The binder covers a broad, mostly greasy face of palmitoyl-protein hydrolase from Oikopleura dioica, an enzyme named for removing palmitoyl groups from proteins (the chain used here may be one domain of it). Two target helices supply methionine, leucine, isoleucine and phenylalanine side chains. Around them, loops and strand edges add glycines, histidines, a tyrosine and a few charged residues.

Target sequence: MGDTWDVELYVYDLSQGMAAMMSMPLLGFQLEAIYHTAIVYNGVEFYFGGGGIDQSRPGGTHLGAPMRKVNLGKTHVDPCTFNEWVRAMGTSEYRGDAYAILMHNCNNFSEDASQFLVQKSIPAEILEMPKKVLGTPLGKIIEQQFGNIKITPEQL

Starting binder sequence: KKDKKDKKDKKDKKHKKALKALFARFIAELLIADALLGKNLKIEGLPIDVPGVEIPKDISELFKEAQKRTKKSVKKFMKDPDKFADEYINQ

Here is the predicted structure of the unmutated complex.
């Protein structure tokens, strides 16, 4: 009989409600949040940032409490196998220097991890938000002014 | 009559442009702070010198400072939209 592990998505609002308050008057459509997401598996929170894939205690980052937790299901993928997948992804598609604030960020990692663990997509609004923003003059401002920003690890 | 409508339309467009730029900066600051979460990282390629932008030693302050700057800017806009838009866009 194979063991199973719970897989959760922690969803955070980087703007702490300000995007929801400002978006309709400025964009003509509602944004719920500026999303950050992380995968919680086997008591560990996994997320992708400018330094690569990192780990914390569940809810243990400087973002504080998540706005919601989404049950993604159960997996038969054991911790050894998942950790090897994380290492493989962290040296390939999810290197820190591959981070792009709109289209290759923590939410893209959470989607790929969800697909690997439970063959399900994360909630669609999380991945659709950058596409909606990029289709507006606001997104062009962001891309023009901030699209060339590089985020690199400091030397130790 | 036509000239008055054109002046109002230009002023309204300038206000909306300033607010959109403010919102875009806010979003970008949050996304950059998110990229730095829990790491000692450098930022390269900022297109402008952003007044008051220093990389804090405590990353949690980055999110708080972005919110604080945005709230202050919104208050300035509400108080005098014409002055804010002139200063914000021309900088």
């Amino acid at each position: 009989m194979g063991d199973t592990w719970d897989v959760e998505l922690y969803v955070y609002d980087l703007s702490q409600g300000m995007a929801a308050m400002m978006s309709m008057p400025l964009l003509g459509f509602q944004l719920e949040a500026i999303y950050h997401t992380a995968i919680v598996y086997n008591g560990v929170e996994f997320y992708f940032g400018g330094g690569g894939i990192d780990q914390s205690r569940p809810g243990g980052t400087h973002l504080g409490a998540p706005m919601r937790k989404v049950n993604l299901g159960k997996t038969h993928v054991d911790p050894c196998t998942f950790n090897e997948w994380v290492r493989a992804m962290g040296t390939s598609e999810y290197r820190g220097d591959a981070y792009a604030i709109l289209m290759h960020n923590c939410n893209n990692f959470s989607e790929d991890a969800s697909q690997f663990l439970v063959q399900k997509s994360i909630p669609a609004e999380i991945l659709e938000m950058p596409k909606k923003v990029l289709g507006t003059p606001l997104g062009k401002i962001i891309e023009q002014q901030f699209g060339n920003i590089k985020i690199t690890p400091e030397q130790l | 009559k036509k000239d008055k409508k054109d002046k109002k339309d230009k002023k309204d467009k300038k206000h909306k442009k300033a607010l959109k730029a403010l919102f875009a900066r806010f979003i970008a600051e949050l996304l950059i702070a998110d990229a730095l979460l829990g790491k000692n990282l450098k930022i390269e390629g900022l297109p402008i010198d952003v007044p008051g932008v220093e990389i804090p030693k405590d990353i949690s302050e980055l999110f708080k400072e972005a919110q604080k700057r945005t709230k202050k800017s919104v208050k300035k806009f509400m108080k005098d939209p014409d002055k804010f838009a002139d200063e914000y866009i021309n900088q």

On the target, the greasy core of the site runs through M18, M22, L26 and L27 on one helix and L138, I141, I142 and F146 on another. H36, Y47, D54, H62 and L63 form a more polar side, and G50, G51 and the stretch from K150 to E154 form another edge. The binder meets all this mainly with its helix 1 (L19 to L41), helped by a loop (K42 to P47) and the face of helix 2 that includes S60, F63, Q67, T70 and K71.

Everything below about structure or binding was computed, not measured at the bench. Each mutant was built on the current lead, which at first is the starting design.

### Mutant 1: K39E + E44D + L46I + Q67N

In the binder, K39 made a salt bridge with target D54, E44 paired backbone to backbone with K150, L46 sat against F146 and I149, and Q67 touched M18. The four replacements together were predicted to be harmless: the mutant ranked about level with the current lead, which stayed unchanged. E39 had little contact left with D54, D44 kept the backbone pairing, and I46 lost its steady contacts. The N67 side chain H-bonded to the backbone of L14 and met S15 and Q16. Those new polar contacts may have offset the lost salt bridge, though the replacements were not separated.

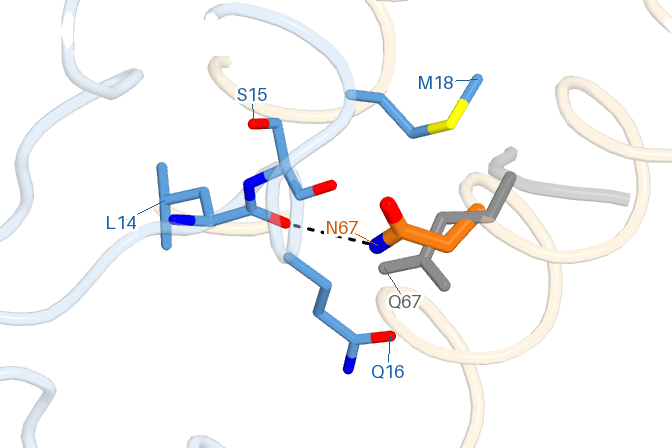
Close-up of Q67N, with the old side chain gray, the new one orange, and target residues L14, S15, Q16 and M18 blue. Only one of the repeated predictions is pictured each time, with dashes for its possible hydrogen bonds; the discussion ignores those that don't recur across predictions.

### Mutant 2: D34A + L37I + L41F + D58Q

D34 H-bonded to target H36 and also touched L14. L37 lay against Y47, T61, H62 and L63, L41 covered G50, G51, I151, T152 and P153, and D58 only grazed H62. This mutant ranked worse, so none of its replacements was carried forward. A34 kept L14 but lost H36, I37 still had a good set of neighbors, and F41 gave up nearly everything except a glancing touch on E154. The bulkier ring at 41 probably fitted poorly beside the glycines, but the loss at D34 could have contributed just as well.

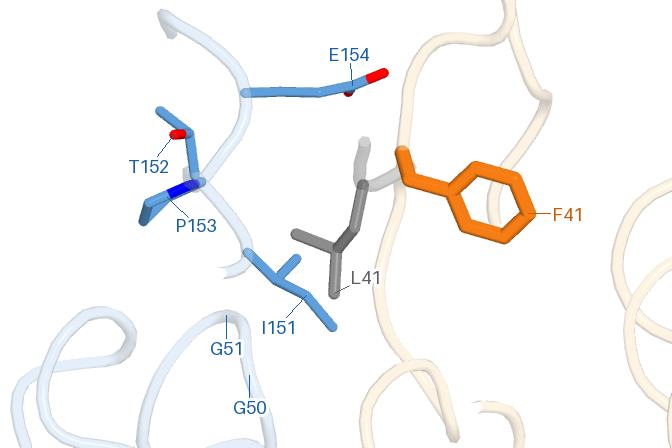
Close-up of L41F, with target residues G50, G51, I151, T152, P153 and E154.

### Mutant 3: K20I + L30K + D34T + L37E

K20 was at the fringe, near target L26 and L138. L30 sat on L14 and S15, D34 held H36, and L37 filled the space by Y47, T61, H62 and L63. Computed binding went down sharply, and the current lead stood. The model found no dependable placement for this mutant, so there are no new contacts to compare. Putting charge at two leucine positions that touched the target is a plausible cause, but four changes at once leave the blame unassigned.

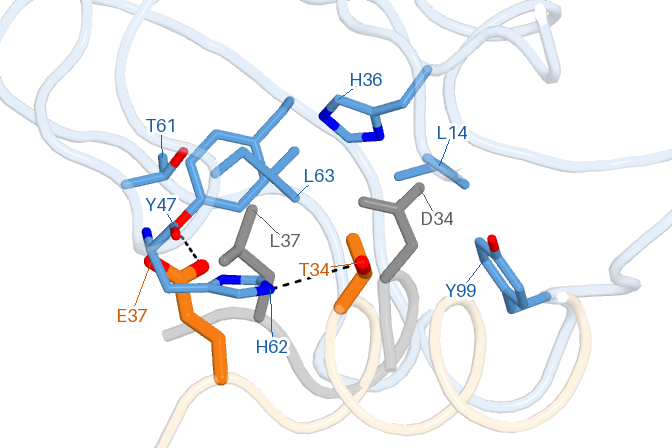
Close-up of L37E and D34T, with target residues L14, H36, Y47, T61, H62, L63 and Y99.

### Mutant 4: T70F

T70, on helix 2 of the binder, touched target M18 and M22. Replacing it with phenylalanine was predicted to be helpful: the mutant ranked better and became the current lead, so F70 is present in every mutant from here on. F70 met the same two methionines, while K39 lost D54 and L46 lost F146. The likely gain is size and greasiness, since a large aromatic ring can cover more of two methionine side chains than a small threonine can.

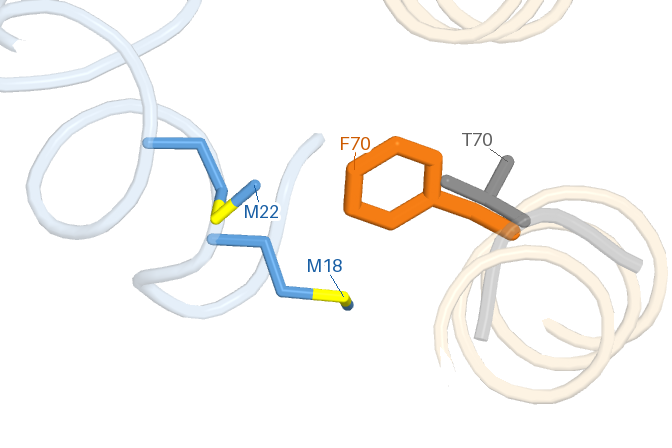
Close-up of T70F, with target residues M18 and M22.

### Mutant 5: A24S

A24 faced L138 and I141 on the target's second greasy helix. The serine replacement made no real difference to the ranking, and the lead kept its alanine. S24 touched the same two residues. Serine is nearly as small as alanine, which probably explains why it was tolerated despite its added polar group.

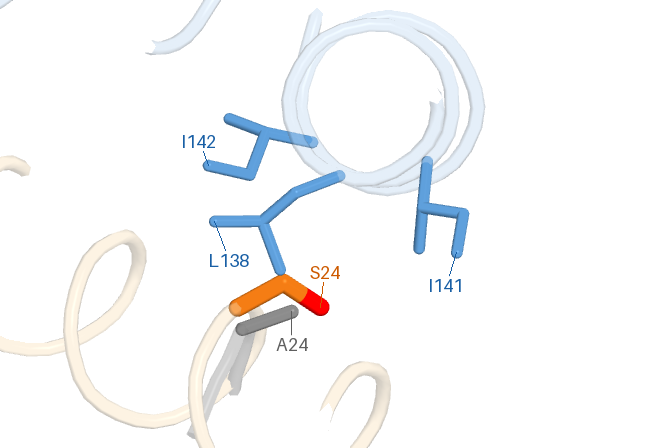
Close-up of A24S, with target residues L138, I141 and I142.

### Mutant 6: L19P + F26N + L30K + F63L

All four old residues were greasy contacts: L19 with target L26, F26 with S15 and M18, L30 with L14 and S15, and F63 with L14 and L63. The modelled interaction became far weaker, and the lead was kept. No trustworthy bound arrangement came out, so the new side chains cannot be assigned contacts. Proline tends to disrupt the middle of a helix, which may have added to the loss of greasy surface; the mutant cannot say which change mattered most.

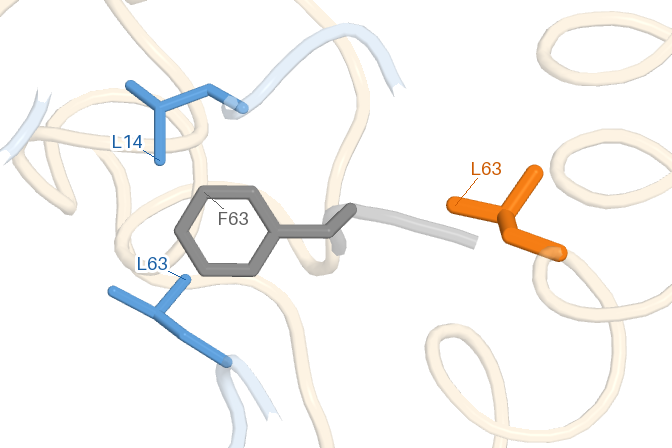
Close-up of F63L, the mutant laid onto the earlier design's pose, with target residues L14 and L63.

### Mutant 7: D34W + A35G + F63L + F70Y

D34 H-bonded to target H36, A35 paired its backbone with G50 and touched Y99 and I151, F63 met L14 and L63, and F70 met M18 and M22. Together the replacements were predicted to be very harmful, and the lead did not change. Again the model gave no reliable pose. Tryptophan is much larger than aspartate and carries no charge, so it may have suited the spot by H36 badly, but that effect was not isolated from the other three.

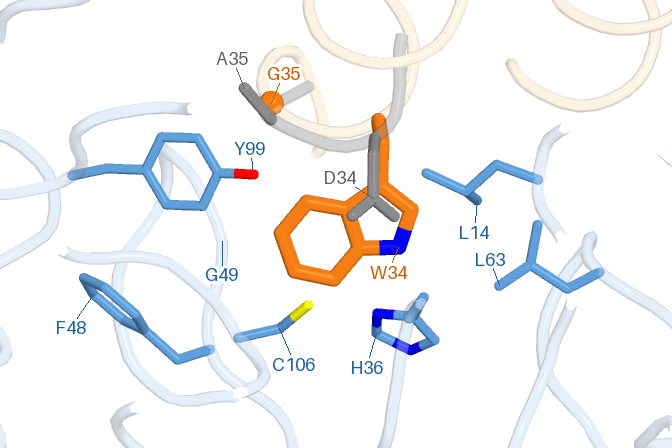
Close-up of D34W and A35G, with target residues L14, H36, F48, G49, L63, Y99 and C106.

### Mutant 8: A24F + D34I + L41H + L46W

A24 touched L138 and I141, D34 H-bonded to H36, L41 lay on G50, G51 and I151, and L46 reached I149. This mutant ranked far worse, leaving the lead in place. Here the contacts could still be read. F24 added L27 to its neighbors, I34 stayed by L14 and H36 without the H-bond, the H41 side chain H-bonded to the backbone of G51, and W46 found no steady partner. I27 also lost I142. The lost H-bond to H36 may be part of the answer, yet the contacts do not fully explain so large a drop.

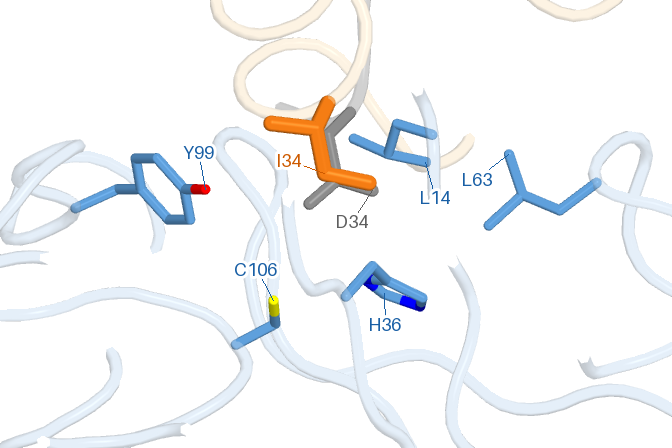
Close-up of D34I, with target residues L14, H36, L63, Y99 and C106.

### Mutant 9: L19M + R25I + E44K + S60D

L19 touched L26, R25 lay against F146, E44 paired its backbone with that of K150, and S60 sat by H62. The set was predicted to impair binding, and none of it was kept. M19 and D60 held their old partners, K44 kept the backbone pairing, and I25 lost F146. K44 also placed a positive charge near the target's own K150, a likely source of repulsion, though the lost contact at 25 is an equally open explanation.

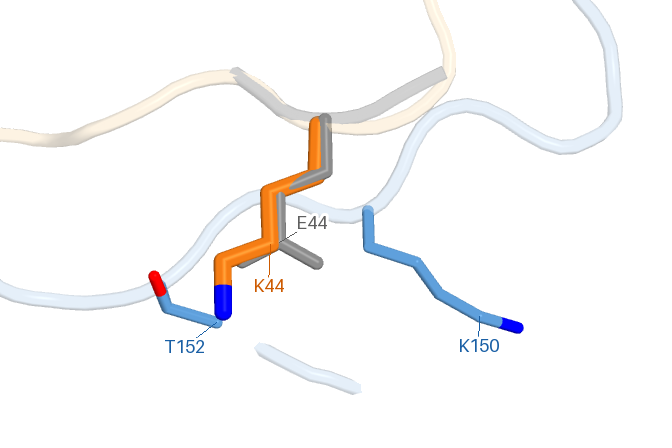
Close-up of E44K, with target residues K150 and T152.

### Mutant 10: F26I

F26 of the binder rested on target S15 and M18. With this one replacement, computed binding fell by a large margin, and the lead retained F26. I26 had no steady contact with the target, even though K39 regained D54. Isoleucine is greasy but smaller and not aromatic, so it probably could not fill the space the ring had occupied.

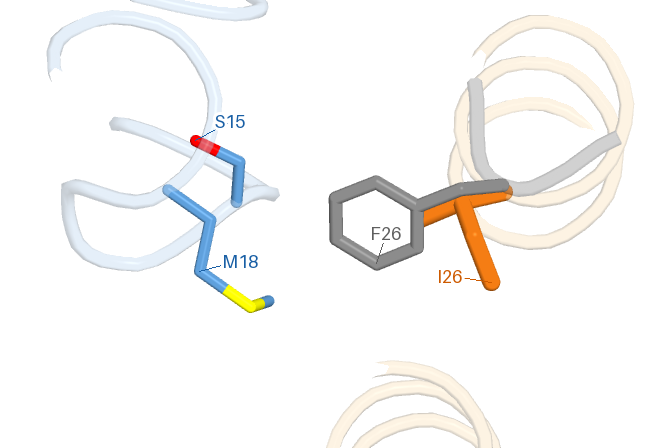
Close-up of F26I, with target residues S15 and M18.

### Mutant 11: K57V

K57, in helix 2, had no steady contact with the target. The valine replacement was predicted to be neutral, and the lead stayed the same. V57 made no steady contact either, which fits a position outside the interface.

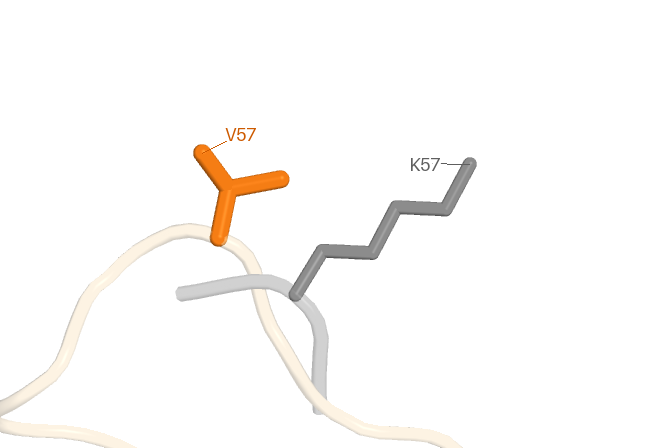
Close-up of K57V, where no target residue is close enough to be drawn.

### Mutant 12: L37M

L37 touched Y47, T61 and L63 in the current lead. Swapping it for methionine left the ranking about where it was, and the swap was not adopted. M37 kept all three neighbors and added H36, while I43 picked up I149. Methionine is greasy and close to leucine in size, so similar behavior is unsurprising.

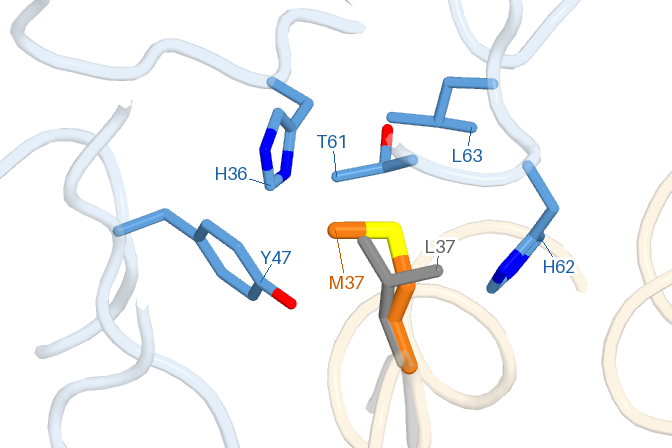
Close-up of L37M, with target residues H36, Y47, T61, H62 and L63.

### Mutant 13: I27T + L30G + K39R + Q67N

I27 sat against I34 and I142, L30 against L14 and S15, and K39 hardly met D54. The Q67 side chain H-bonded to the backbone of L14 and also touched Q16 and M18. The mutant ranked far below the lead, which was retained. With no dependable pose, the new contacts are unknown. I27T and L30G both strip away greasy surface, the likeliest shared cause, but their separate effects remain untested.

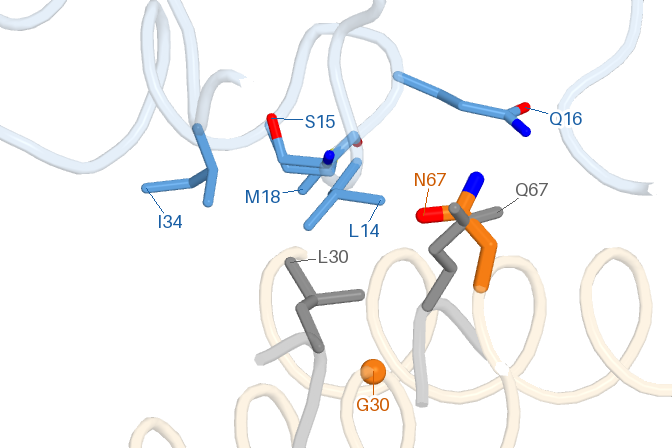
Close-up of Q67N and L30G, with target residues L14, S15, Q16, M18 and I34.

### Mutant 14: L46K

L46, in the loop between the helices, touched I149. Its replacement by lysine was predicted to be harmless, without earning a place in the lead. K46 merely brushed N148, and I32 let go of I149, while L36 gained I151. The greasy contact at 46 was probably worth little to begin with.

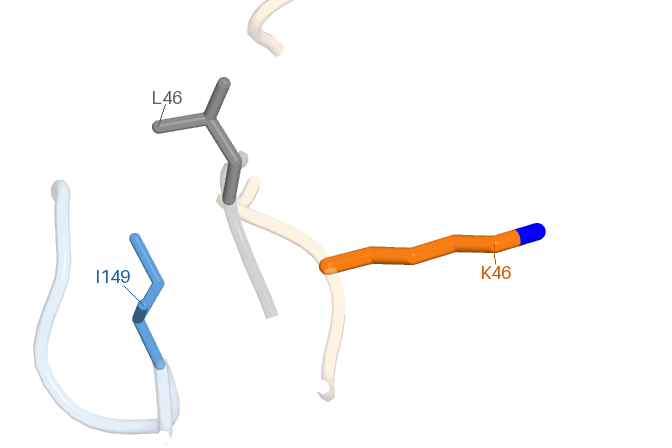
Close-up of L46K, with target residue I149.

### Mutant 15: F70Q

F70 covered M18 and M22. The glutamine mutant ranked worse, so phenylalanine stayed in the lead. Q70 kept M18 but lost M22, and gains by K20 at L26 and by K39 at D54 did not make up for it. A polar side chain is probably a poorer match for two methionines than an aromatic ring.

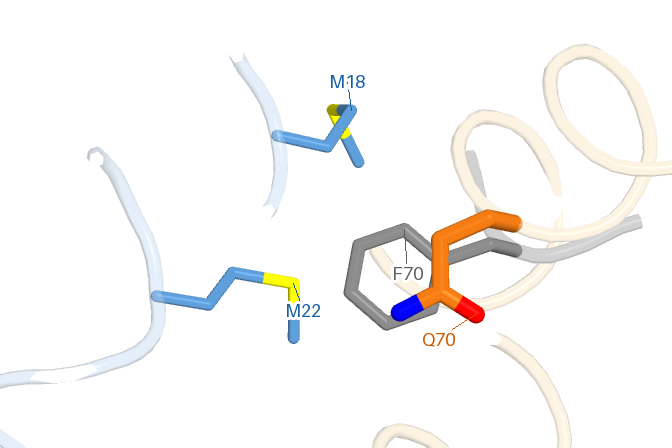
Close-up of F70Q, with target residues M18 and M22.

### Mutant 16: L19M

L19 packed against L26. Methionine alone at this position gave a predicted interaction of about equal strength, and the lead kept leucine. M19 made only light contact with M22 and L26, while L36 gained I151. Both side chains are greasy and of similar size, which may be all this spot requires.

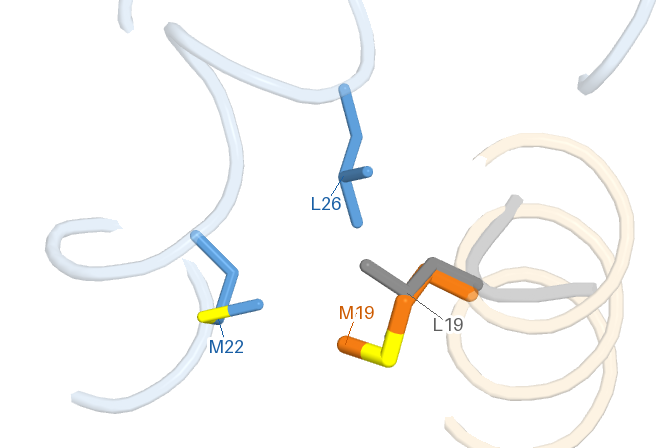
Close-up of L19M, with target residues M22 and L26.

### Mutant 17: L41M

L41 lay over G50, G51 and I151. Changing it to methionine neither raised nor lowered the ranking noticeably, and the lead went on unchanged. M41 kept those neighbors and added T152 and P153, and L46 regained F146. The extra contacts brought no clear predicted benefit, and nothing in the model shows why.

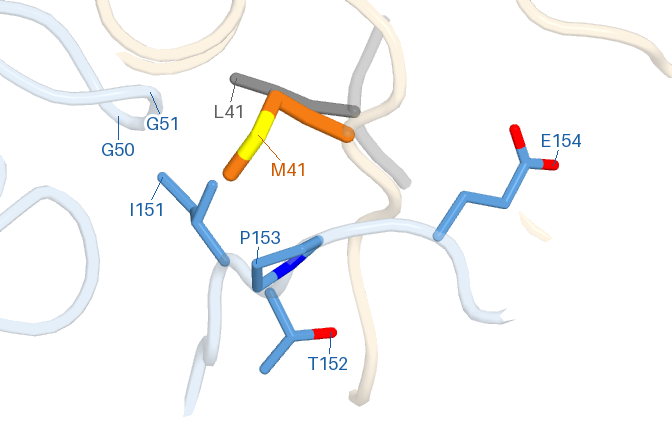
Close-up of L41M, with target residues G50, G51, I151, T152, P153 and E154.

### Mutant 18: K20Q + L31E + L37G + G45Q

K20 grazed L26 and L138, L31 touched I101, L37 met Y47, T61 and L63, and G45 barely reached I149. This combination was predicted to improve binding, and all four replacements entered the lead. The E31 side chain H-bonded to the backbone of L102, and E31 also H-bonded to N105, made a backbone H-bond to Y99, and touched I101 and L102. Q20 reached P137, G37 kept only a faint touch on H62, and Q45 had no steady contact. D34 gained an H-bond to H62. The polar network around E31 is the likeliest reason, but the four were never tested apart.

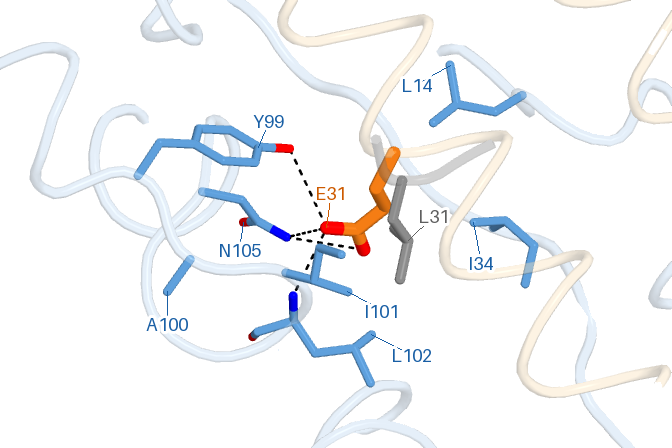
Close-up of L31E, with target residues L14, I34, Y99, A100, I101, L102 and N105.

The last mutant was the overall best, ranked far above the starting design. It differs from the start by T70F, K20Q, L31E, L37G and G45Q.

Final binder sequence: KKDKKDKKDKKDKKHKKALQALFARFIAELEIADALGGKNLKIEQLPIDVPGVEIPKDISELFKEAQKRFKKSVKKFMKDPDKFADEYINQ

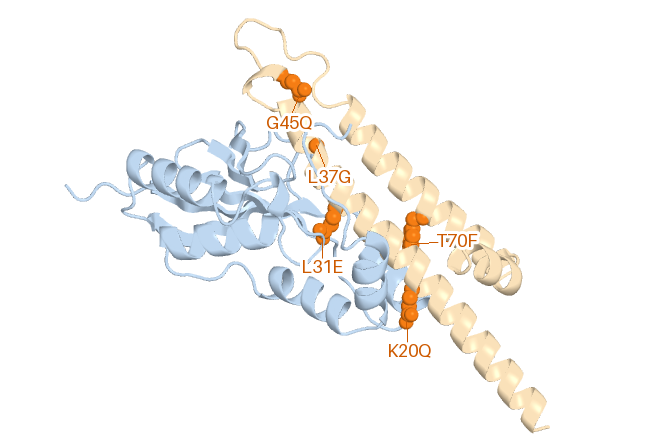
The whole final complex, with the target pale blue, the binder pale orange, and the side chains that differ from the start shown as orange spheres.

### What this target wants from a binder

The predictions favor aromatic side chains against the target's M18 and M22. At 26, phenylalanine clearly beat isoleucine in a single replacement. At 70, it beat both threonine and glutamine. Tyrosine at 70 appeared only in a failed combination, so it remains unjudged.

Further along helix 1, the target's greasy helices call for modest nonpolar side chains. Leucine and methionine were interchangeable at 19, facing L26, and alanine or serine served at 24, beside L138 and I141. Leucine at 30 and isoleucine at 27 are sensible to keep, since every mutant that changed them fell far behind, though always with other changes present.

The polar side wants matching polarity. Aspartate at 34, near H36 and H62, was lost only in mutants that ranked worse, never alone. Glutamate at 31 suits the edge formed by Y99, L102 and N105, with the caution that it arrived alongside three other replacements.

Some positions are forgiving. Position 41 accepted leucine or methionine by the glycines, while phenylalanine and histidine appeared only in losing combinations. Position 37 accepted methionine, and glycine was compatible with the best design, so a large side chain there is not essential. Position 46 tolerated lysine, and 57 lies outside the interface.

What to avoid, as far as the predictions go, is shrinking the aromatic at 26 or making 70 polar. Proline within helix 1, charge at 30 and extra positive charge near K150 are also suspect, but less certainly, because each was seen only in company.